A nanobody against a DUF1499 protein

The starting design was a 119-residue nanobody that lay against a helix and a neighboring loop of its target, a DUF1499 domain-containing protein from Methylococcaceae. Every structure and outcome here came from computation, with nothing measured in an assay. Numbering is sequential along each chain.

The target sequence: MTYKPNISAAFICIFFLSFNPSQASEYTSGLIEGKLRKCPDSPNCVSSEALMIAPIKLPDTEPELAWSLLQQVINEQGGEIQEKSADYLLATFTSAIFGFSDDVEARIDLKSKVIHLRSASRVGYYDFGTNRRRLQEIIKIMQLKLYQYREENTHK

The starting nanobody: QVQLAETGGGLVQPGGARTLSCAASESAGRIIGYGWYRQAPGKPRELVAEIFYNDNAIYGDSLKGRFTISRDNAANTVNLQMNNLAPEDTALYYCNADVYRRGGVEEYWGQGTQVTVSS

The two are predicted to dock like this:
Amino acid sequence: MTYKPNISAAFICIFFLSFNPSQASEYTSGLIEGKLRKCPDSPNCVSSEALMIAPIKLPDTEPELAWSLLQQVINEQGGEIQEKSADYLLATFTSAIFGFSDDVEARIDLKSKVIHLRSASRVGYYDFGTNRRRLQEIIKIMQLKLYQYREENTHK
Amino acid sequence: QVQLAETGGGLVQPGGARTLSCAASESAGRIIGYGWYRQAPGKPRELVAEIFYNDNAIYGDSLKGRFTISRDNAANTVNLQMNNLAPEDTALYYCNADVYRRGGVEEYWGQGTQVTVSS
């Protein structure tokens, strides 16, 4: 080695300051203080965290099956799941014509017994209701499937 | 088969209110959810509101706070309270139900009831 104590210390300080690039990548795909990101003040974002749409109520029994079911529904609706964990998921929906992408994020909250949802466009301002309609369709399908599961696993 | 009958339509002045009601026939199966949809001339049918068996409700994009969906299981009815009506709310309003039957879910529609908002 080497000639480095002063240069190495300065170089190390610079290196630690460049450590921050990872913060940007996590910011695009994760929870902030345990919740989905807030929507900007634009019509192309809808979130249940802000009660712009109702979150999905979990069933009383086997609530984690709702999490697996949501992943299936998102795939069936044309979403591509990019990230998933026990309590968070990110999926993308891409327009075939222009390649515009919308992100759907969800988190399951077993304490509050809900799944929170967020749908937002990556670019632009107006979405002509696309993000809201996408969440409405996901929610409807989830309600139908959760009802069917309940009926198949309980007696009347 | 399930039959749905809408009532409560008619002519209303701007700023007015109206309640639509939809009754499901006695032969209805287990109803998962009810919906209200509307269609104005020359426009596609759009969601107004849906309410599910667990009282989860969702509302259409342009209706924030003016419309409320509710259901009465004893009466097999669903209601849509519409407040502060405007000319853009003029449409044929349809009741819809998703019914659980052996082997799946079936969707049923009413004939519609007209709401016309004019001065």
């Amino acid at each position: 080695m080497t000639y480095k104590p002063n240069i190495s210390a300065a170089f190390i300080c610079i290196f630690f300051l460049s450590f921050n690039p990872s913060q940007a990548s996590e910011y695009t795909s994760g929870l902030i203080e345990g919740k989905l990101r807030k929507c900007p003040d634009s019509p192309n974002c809808v979130s249940s965290e802000a009660l712009m749409i109702a979150p999905i109520k979990l069933p009383d029994t086997e609530p984690e099956l709702a999490w697996s079911l949501l992943q299936q529904v998102i795939n069936e609706q044309g979403g591509e799941i990019q990230e998933k964990s026990a309590d968070y998921l990110l999926a993308t929906f891409t327009s075939a014509i222009f390649g515009f992408s919308d992100d759907v994020e969800a988190r399951i909250d077993l304490k509050s017994k809900v799944i929170h949802l967020r749908s937002a466009s990556r670019v632009g301002y107006y979405d002509f209701g696309t993000n809201r309609r996408r969440l409405q369709e996901i929610i409807k399908i989830m309600q139908l499937k959760l009802y069917q599961y309940r009926e198949e696993n309980t007696h009347k | 088969q399930v039959q749905l009958a809408e009532t409560g339509g008619g002519l209303v002045q701007p700023g007015g209110a109206r309640t639509l009601s939809c009754a499901a026939s006695e032969s209805a199966g287990r109803i998962i959810g009810y919906g209200w949809y509307r269609q104005a001339p020359g426009k596609p049918r759009e969601l107004v509101a849906e309410i599910f068996y667990n009282d989860n409700a969702i509302y259409g994009d342009s209706l924030k706070g003016r419309f409320t969906i509710s259901r009465d299981n004893a009466a097999n009815t669903v209601n849509l309270q519409m407040n502060n009506l405007a000319p853009e709310d003029t449409a044929l309003y349809y009741c819809n139900a998703d019914v659980y039957r052996r082997g799946g879910v079936e969707e049923y529609w009413g004939q519609g009831t007209q709401v016309t908002v004019s001065s």

The binder's CDR2 reached both the loop, around target K57, and the helix, around target Q143. CDR1 and CDR3 covered target L144 and Y147 farther along that helix. Three of the target's charges were held in salt bridges: K140 by binder E50 and D98, E151 by binder R30, and R132 by binder D61.

We began with I32W/F52N/D55Q, and the predicted effect on binding was strongly unfavorable. Binder I32 had rested against target L144 and Y147, and F52 against K140 and Q143, while D55 only grazed K57. The variant could not be placed reliably, so its new contacts were unknown. Tryptophan may have crowded one site while asparagine underfilled the other.

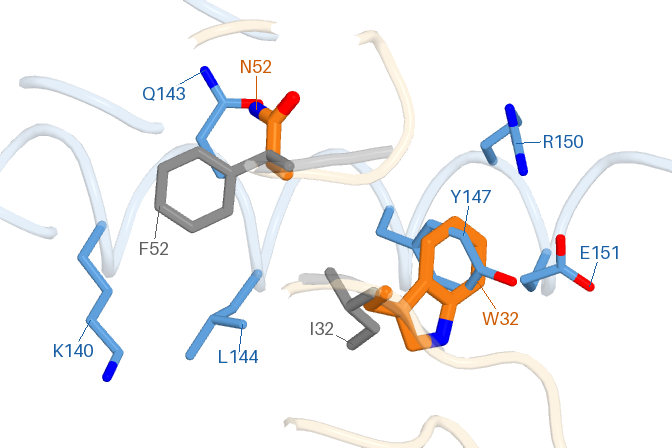
I32W and F52N laid onto the earlier design's pose near target K140, Q143, L144 and Y147, with old side chains gray, new ones orange and target residues blue. Each close-up shows one of several predicted models, with close polar atoms joined by dashes; some don't hold up in repeat predictions, and the text doesn't count them.

Adding I32T/F52Y/G104P to the starting design was expected to make binding much weaker. No trustworthy pose emerged. Both I32T and F52Y put a hydroxyl into a nonpolar packing site, where burial is costly without a hydrogen-bond partner. G104 had no lasting target contact, although proline could have restricted the shape of CDR3.

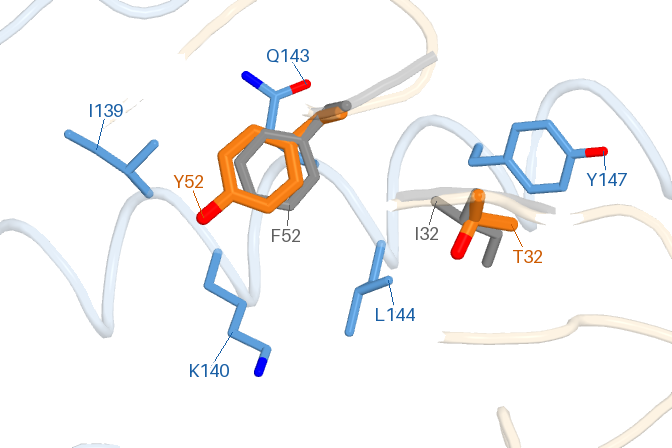
F52Y and I32T near target K140, Q143, L144 and Y147.

The next step, F52M/Y53E/Y59F, seemed to hurt predicted binding badly. The binding position became uncertain. Binder Y53 had lain against target Y147 and R150, and glutamate gave up that broad aromatic surface, just as methionine gave up the ring at 52. Y59 had bonded to target Q136 through its backbone, which phenylalanine could in principle still do.

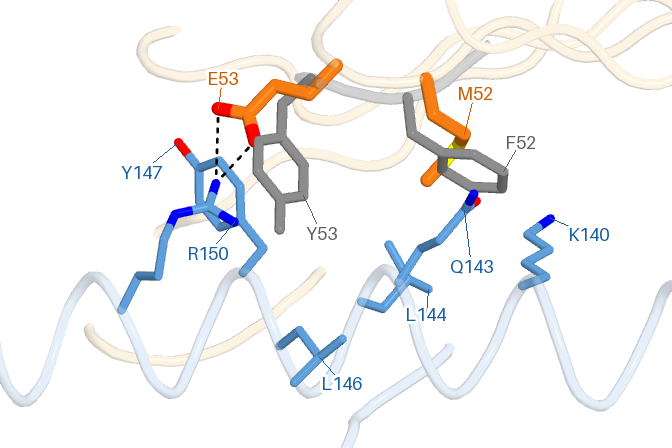
Y53E and F52M near target K140, Q143, Y147 and R150.

In comparison to the best design so far, the binder carrying F52E/G104S showed a large loss of computed affinity. A glutamate near target K140 might look attractive, but that lysine already had two acidic partners, and F52 had supplied packing. With no dependable pose and G104 also changed, the missing ring was only the likelier cause.

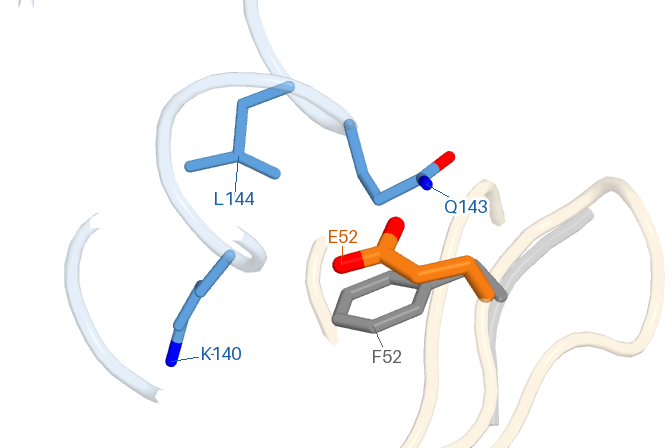
F52E laid onto the earlier design's pose beside target K140, Q143 and L144.

The I32L/F52D/Y59F variant's modelled grip on the target was far looser than before. It too lacked a credible pose. Leucine kept position 32 hydrophobic, though differently branched, whereas aspartate put a short, charged group where a ring had covered target K140 and Q143.

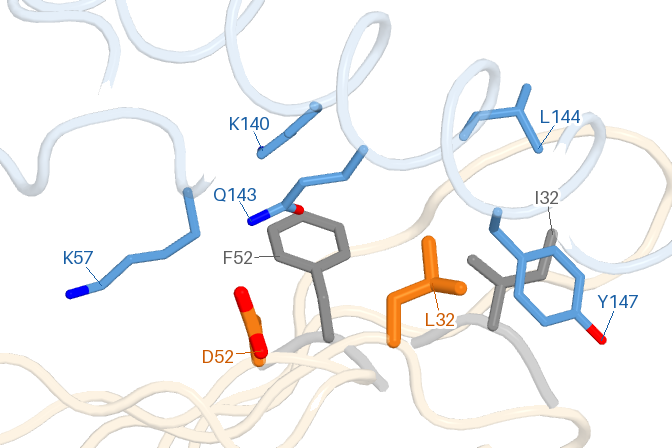
I32L and F52D near target K140, Q143, L144 and Y147.

Relative to the best design so far, E50Y/Y100L was predicted to strongly disfavor complex formation. It removed the binder's E50, which paired with target K140, and the CDR3 ring that spanned target Y147, Q148 and E151. Either loss could have explained why the nanobody found no clear seat.

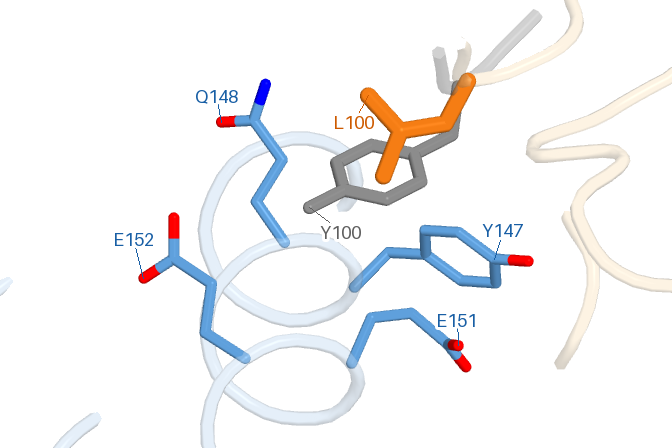
Y100L beside target Y147, Q148, E151 and E152.

For I32T/N56S/Y59F, the computed effect was again strongly unfavorable. This time there was a pose to read. Binder T32 still packed against target L144 and Y147, and F59 kept the backbone bond to Q136. The visible change was at 56. Asparagine had hydrogen-bonded to Q143 and to the backbone of P55 and K57, tying the target's helix and loop together, while serine merely brushed K57 and Q143. The shorter side chain probably could not span that gap, although it was not tested alone.

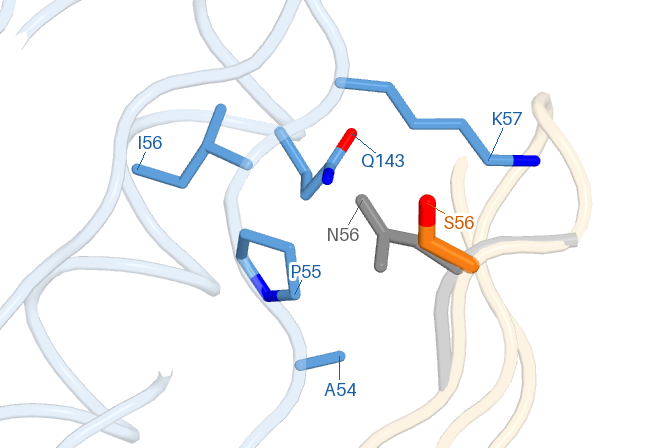
N56S among target P55, I56, K57 and Q143.

Introducing D55G/N56D was expected to weaken binding greatly. The complex could not be modelled with confidence. Binder D55 had offered little contact, but glycine may have loosened the CDR2 turn. At 56, aspartate matched asparagine in size yet lacked its hydrogen-bond donor, plausibly a problem facing the target's backbone carbonyls.

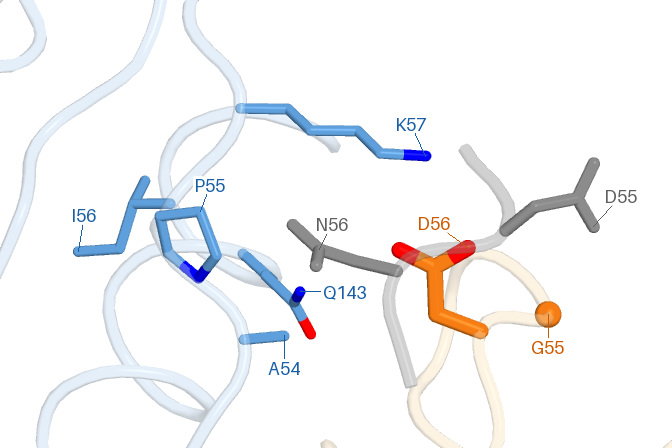
N56D and D55G near target P55, K57 and Q143.

F52Y/N54I appeared to do serious harm to predicted binding. Binder N54 had hydrogen-bonded to target Q143 and, through its backbone, to K57. An isoleucine side chain cannot form such bonds, and position 52 had also gained a hydroxyl. Without a reliable pose, the two effects could not be separated.

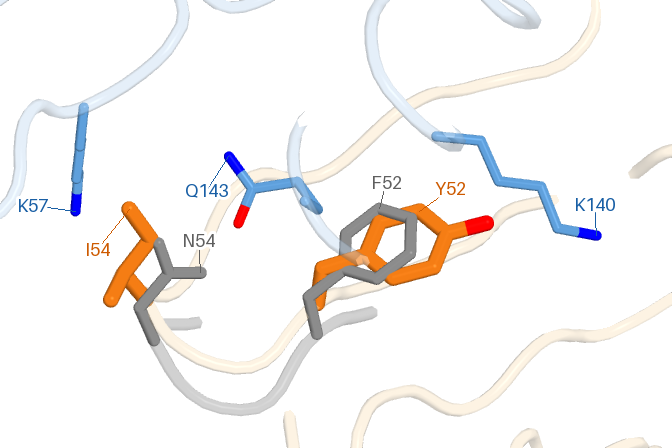
F52Y and N54I beside target K57, K140 and Q143.

Compared with the best design so far, R30I/Y53K/V105F showed a steep loss of modelled affinity. Its placement was unresolved. Isoleucine could not maintain binder R30's salt bridge to target E151, and lysine at 53 replaced a ring with a positive charge near target R150. Phenylalanine added bulk where V105 had only skimmed L144.

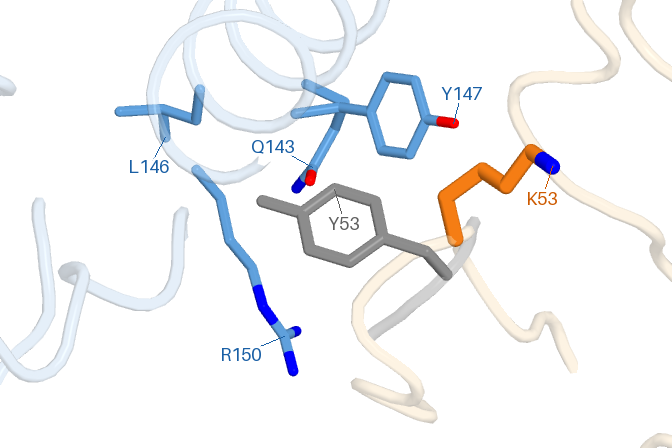
Y53K beside target Q143, L146, Y147 and R150.

The I32V/Y34M variant's predicted grip was tighter than before. Binder V32, one carbon smaller but still branched and nonpolar, kept the packing against target L144 and Y147. Position 34 made no consistent target contact as either residue. The contacts therefore did not explain the gain, which may have come from how the binder's loops settled. Both replacements were carried forward in the new best design so far.

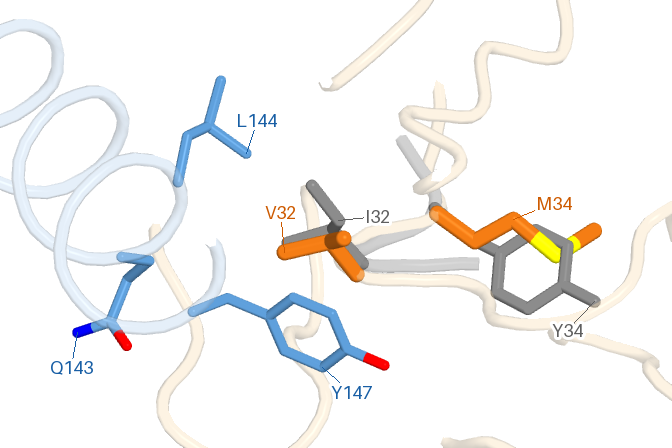
I32V and Y34M near target Q143, L144 and Y147.

Relative to that design, Y53I/D55S/N56R seemed to strongly disfavor the computed complex. No convincing pose was found. Binder position 53 lost its ring against target Y147, and serine replaced the lightly engaged D55. At 56, a long, positive arginine near target K57 was probably a poor substitute for the compact amide.

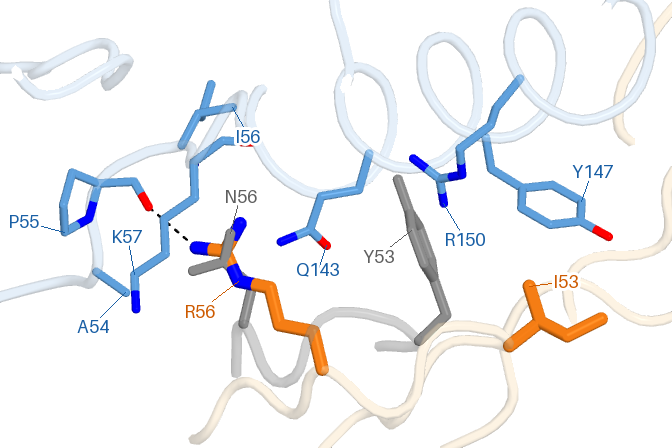
N56R and Y53I near target P55, K57, Q143, Y147 and R150.

With N54S/Y59I, the predicted effect was strongly unfavorable. Binder S54 kept the hydrogen bond to target Q143 but lost the backbone bond to K57, while I59 still bonded to Q136. Elsewhere, the unchanged N56 lost its bonds to Q143 and the K57 backbone, and binder L47 came away from Q136. This suggested that CDR2 had shifted, though either replacement might have moved it.

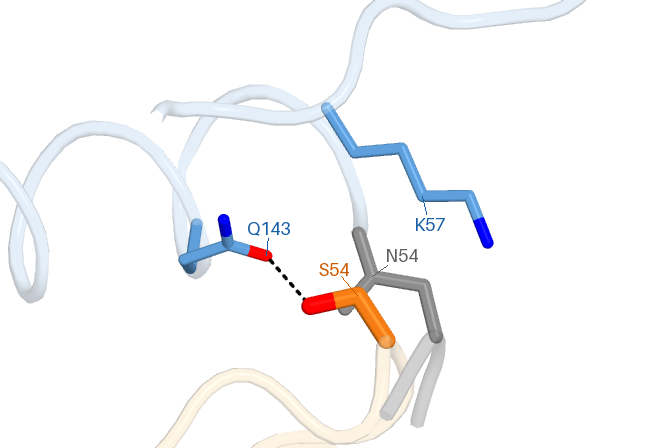
N54S beside target K57 and Q143.

Adding D98G/E107S was expected to make binding weaker. Binder D98 had formed a salt bridge with target K140 and packed against L144, while E107 had lightly touched K140. Neither new residue held a contact, and fresh packing of binder R30 on target Y147 apparently did not compensate. Glycine removed both a charge and a packing surface, so this step could not show which mattered.

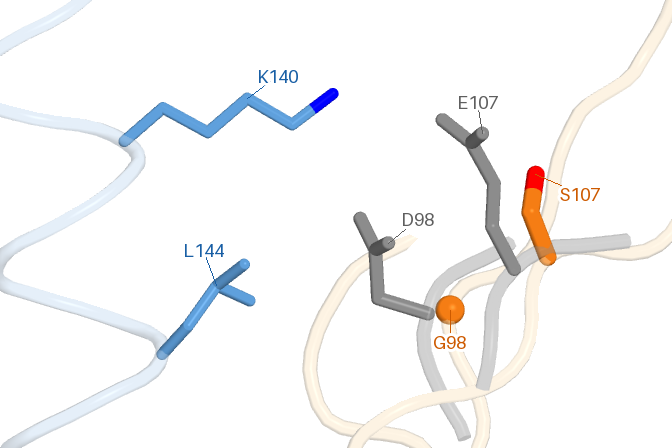
D98G and E107S near target K140 and L144.

N54S/D98H/V105I seemed to help predicted binding, and all three replacements were kept. Binder H98 gave up the salt bridge to target K140 but still packed against L144, as did the larger I105. Set beside the glycine result, this suggested that filling position 98 mattered more than its charge.

Binder S54 again kept Q143 and lost the K57 backbone bond, but now also touched target P59. This time N56 held its hydrogen bonds and added packing on I139. Binder F52 reached L144 and Y53 reached Q143, although L47 left Q136. N54S had thus appeared in both a loss and a gain, so its effect could not be judged apart from its companions.

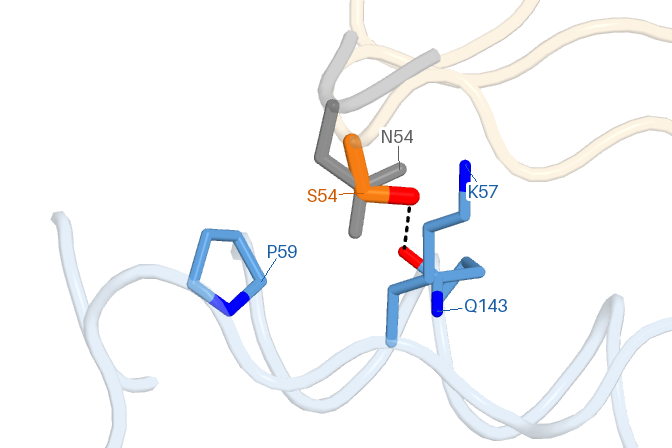
N54S beside target K57, P59 and Q143.

The best design overall carried I32V/Y34M/N54S/D98H/V105I, and it was predicted to bind far better than the start, with a confidently modelled interface.

Its sequence: QVQLAETGGGLVQPGGARTLSCAASESAGRIVGMGWYRQAPGKPRELVAEIFYSDNAIYGDSLKGRFTISRDNAANTVNLQMNNLAPEDTALYYCNAHVYRRGGIEEYWGQGTQVTVSS

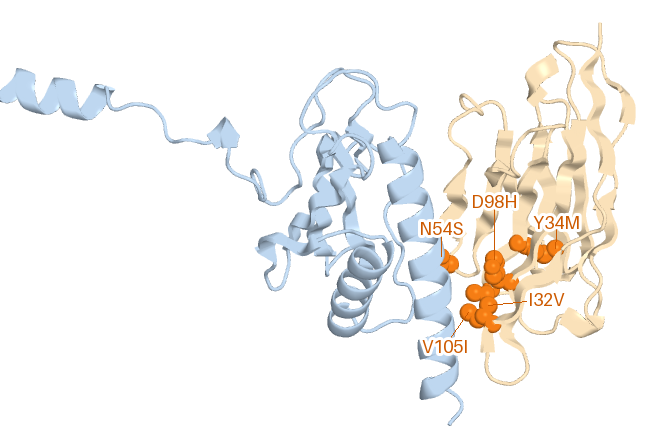
The whole final complex, with the target pale blue, the binder pale orange and side chains that differ from the start as orange spheres.

The predictions favored a binder that covered the target's helix and fastened it to the neighboring loop. Target L144 and Y147 took close packing from a small, branched, nonpolar residue at binder 32, with H98 and I105 on L144 and tyrosines 53 and 100 on Y147. F52 covered K140, Q143 and L144, while I58 covered Q136, I139 and K140. The polar links came from N56, bridging Q143 and the loop backbone, and from a small hydrogen-bonding residue at 54. Around them, binder E50 and Y37 engaged target K140, R30 paired with E151, and D61 now paired with R133.

Every variant that replaced F52, Y53 or N56 fared far worse, though none changed those residues alone. The predictions therefore favored keeping those rings and that amide, preserving the E50 and R30 salt bridges, and avoiding an empty position 98, while making modest changes around target L144.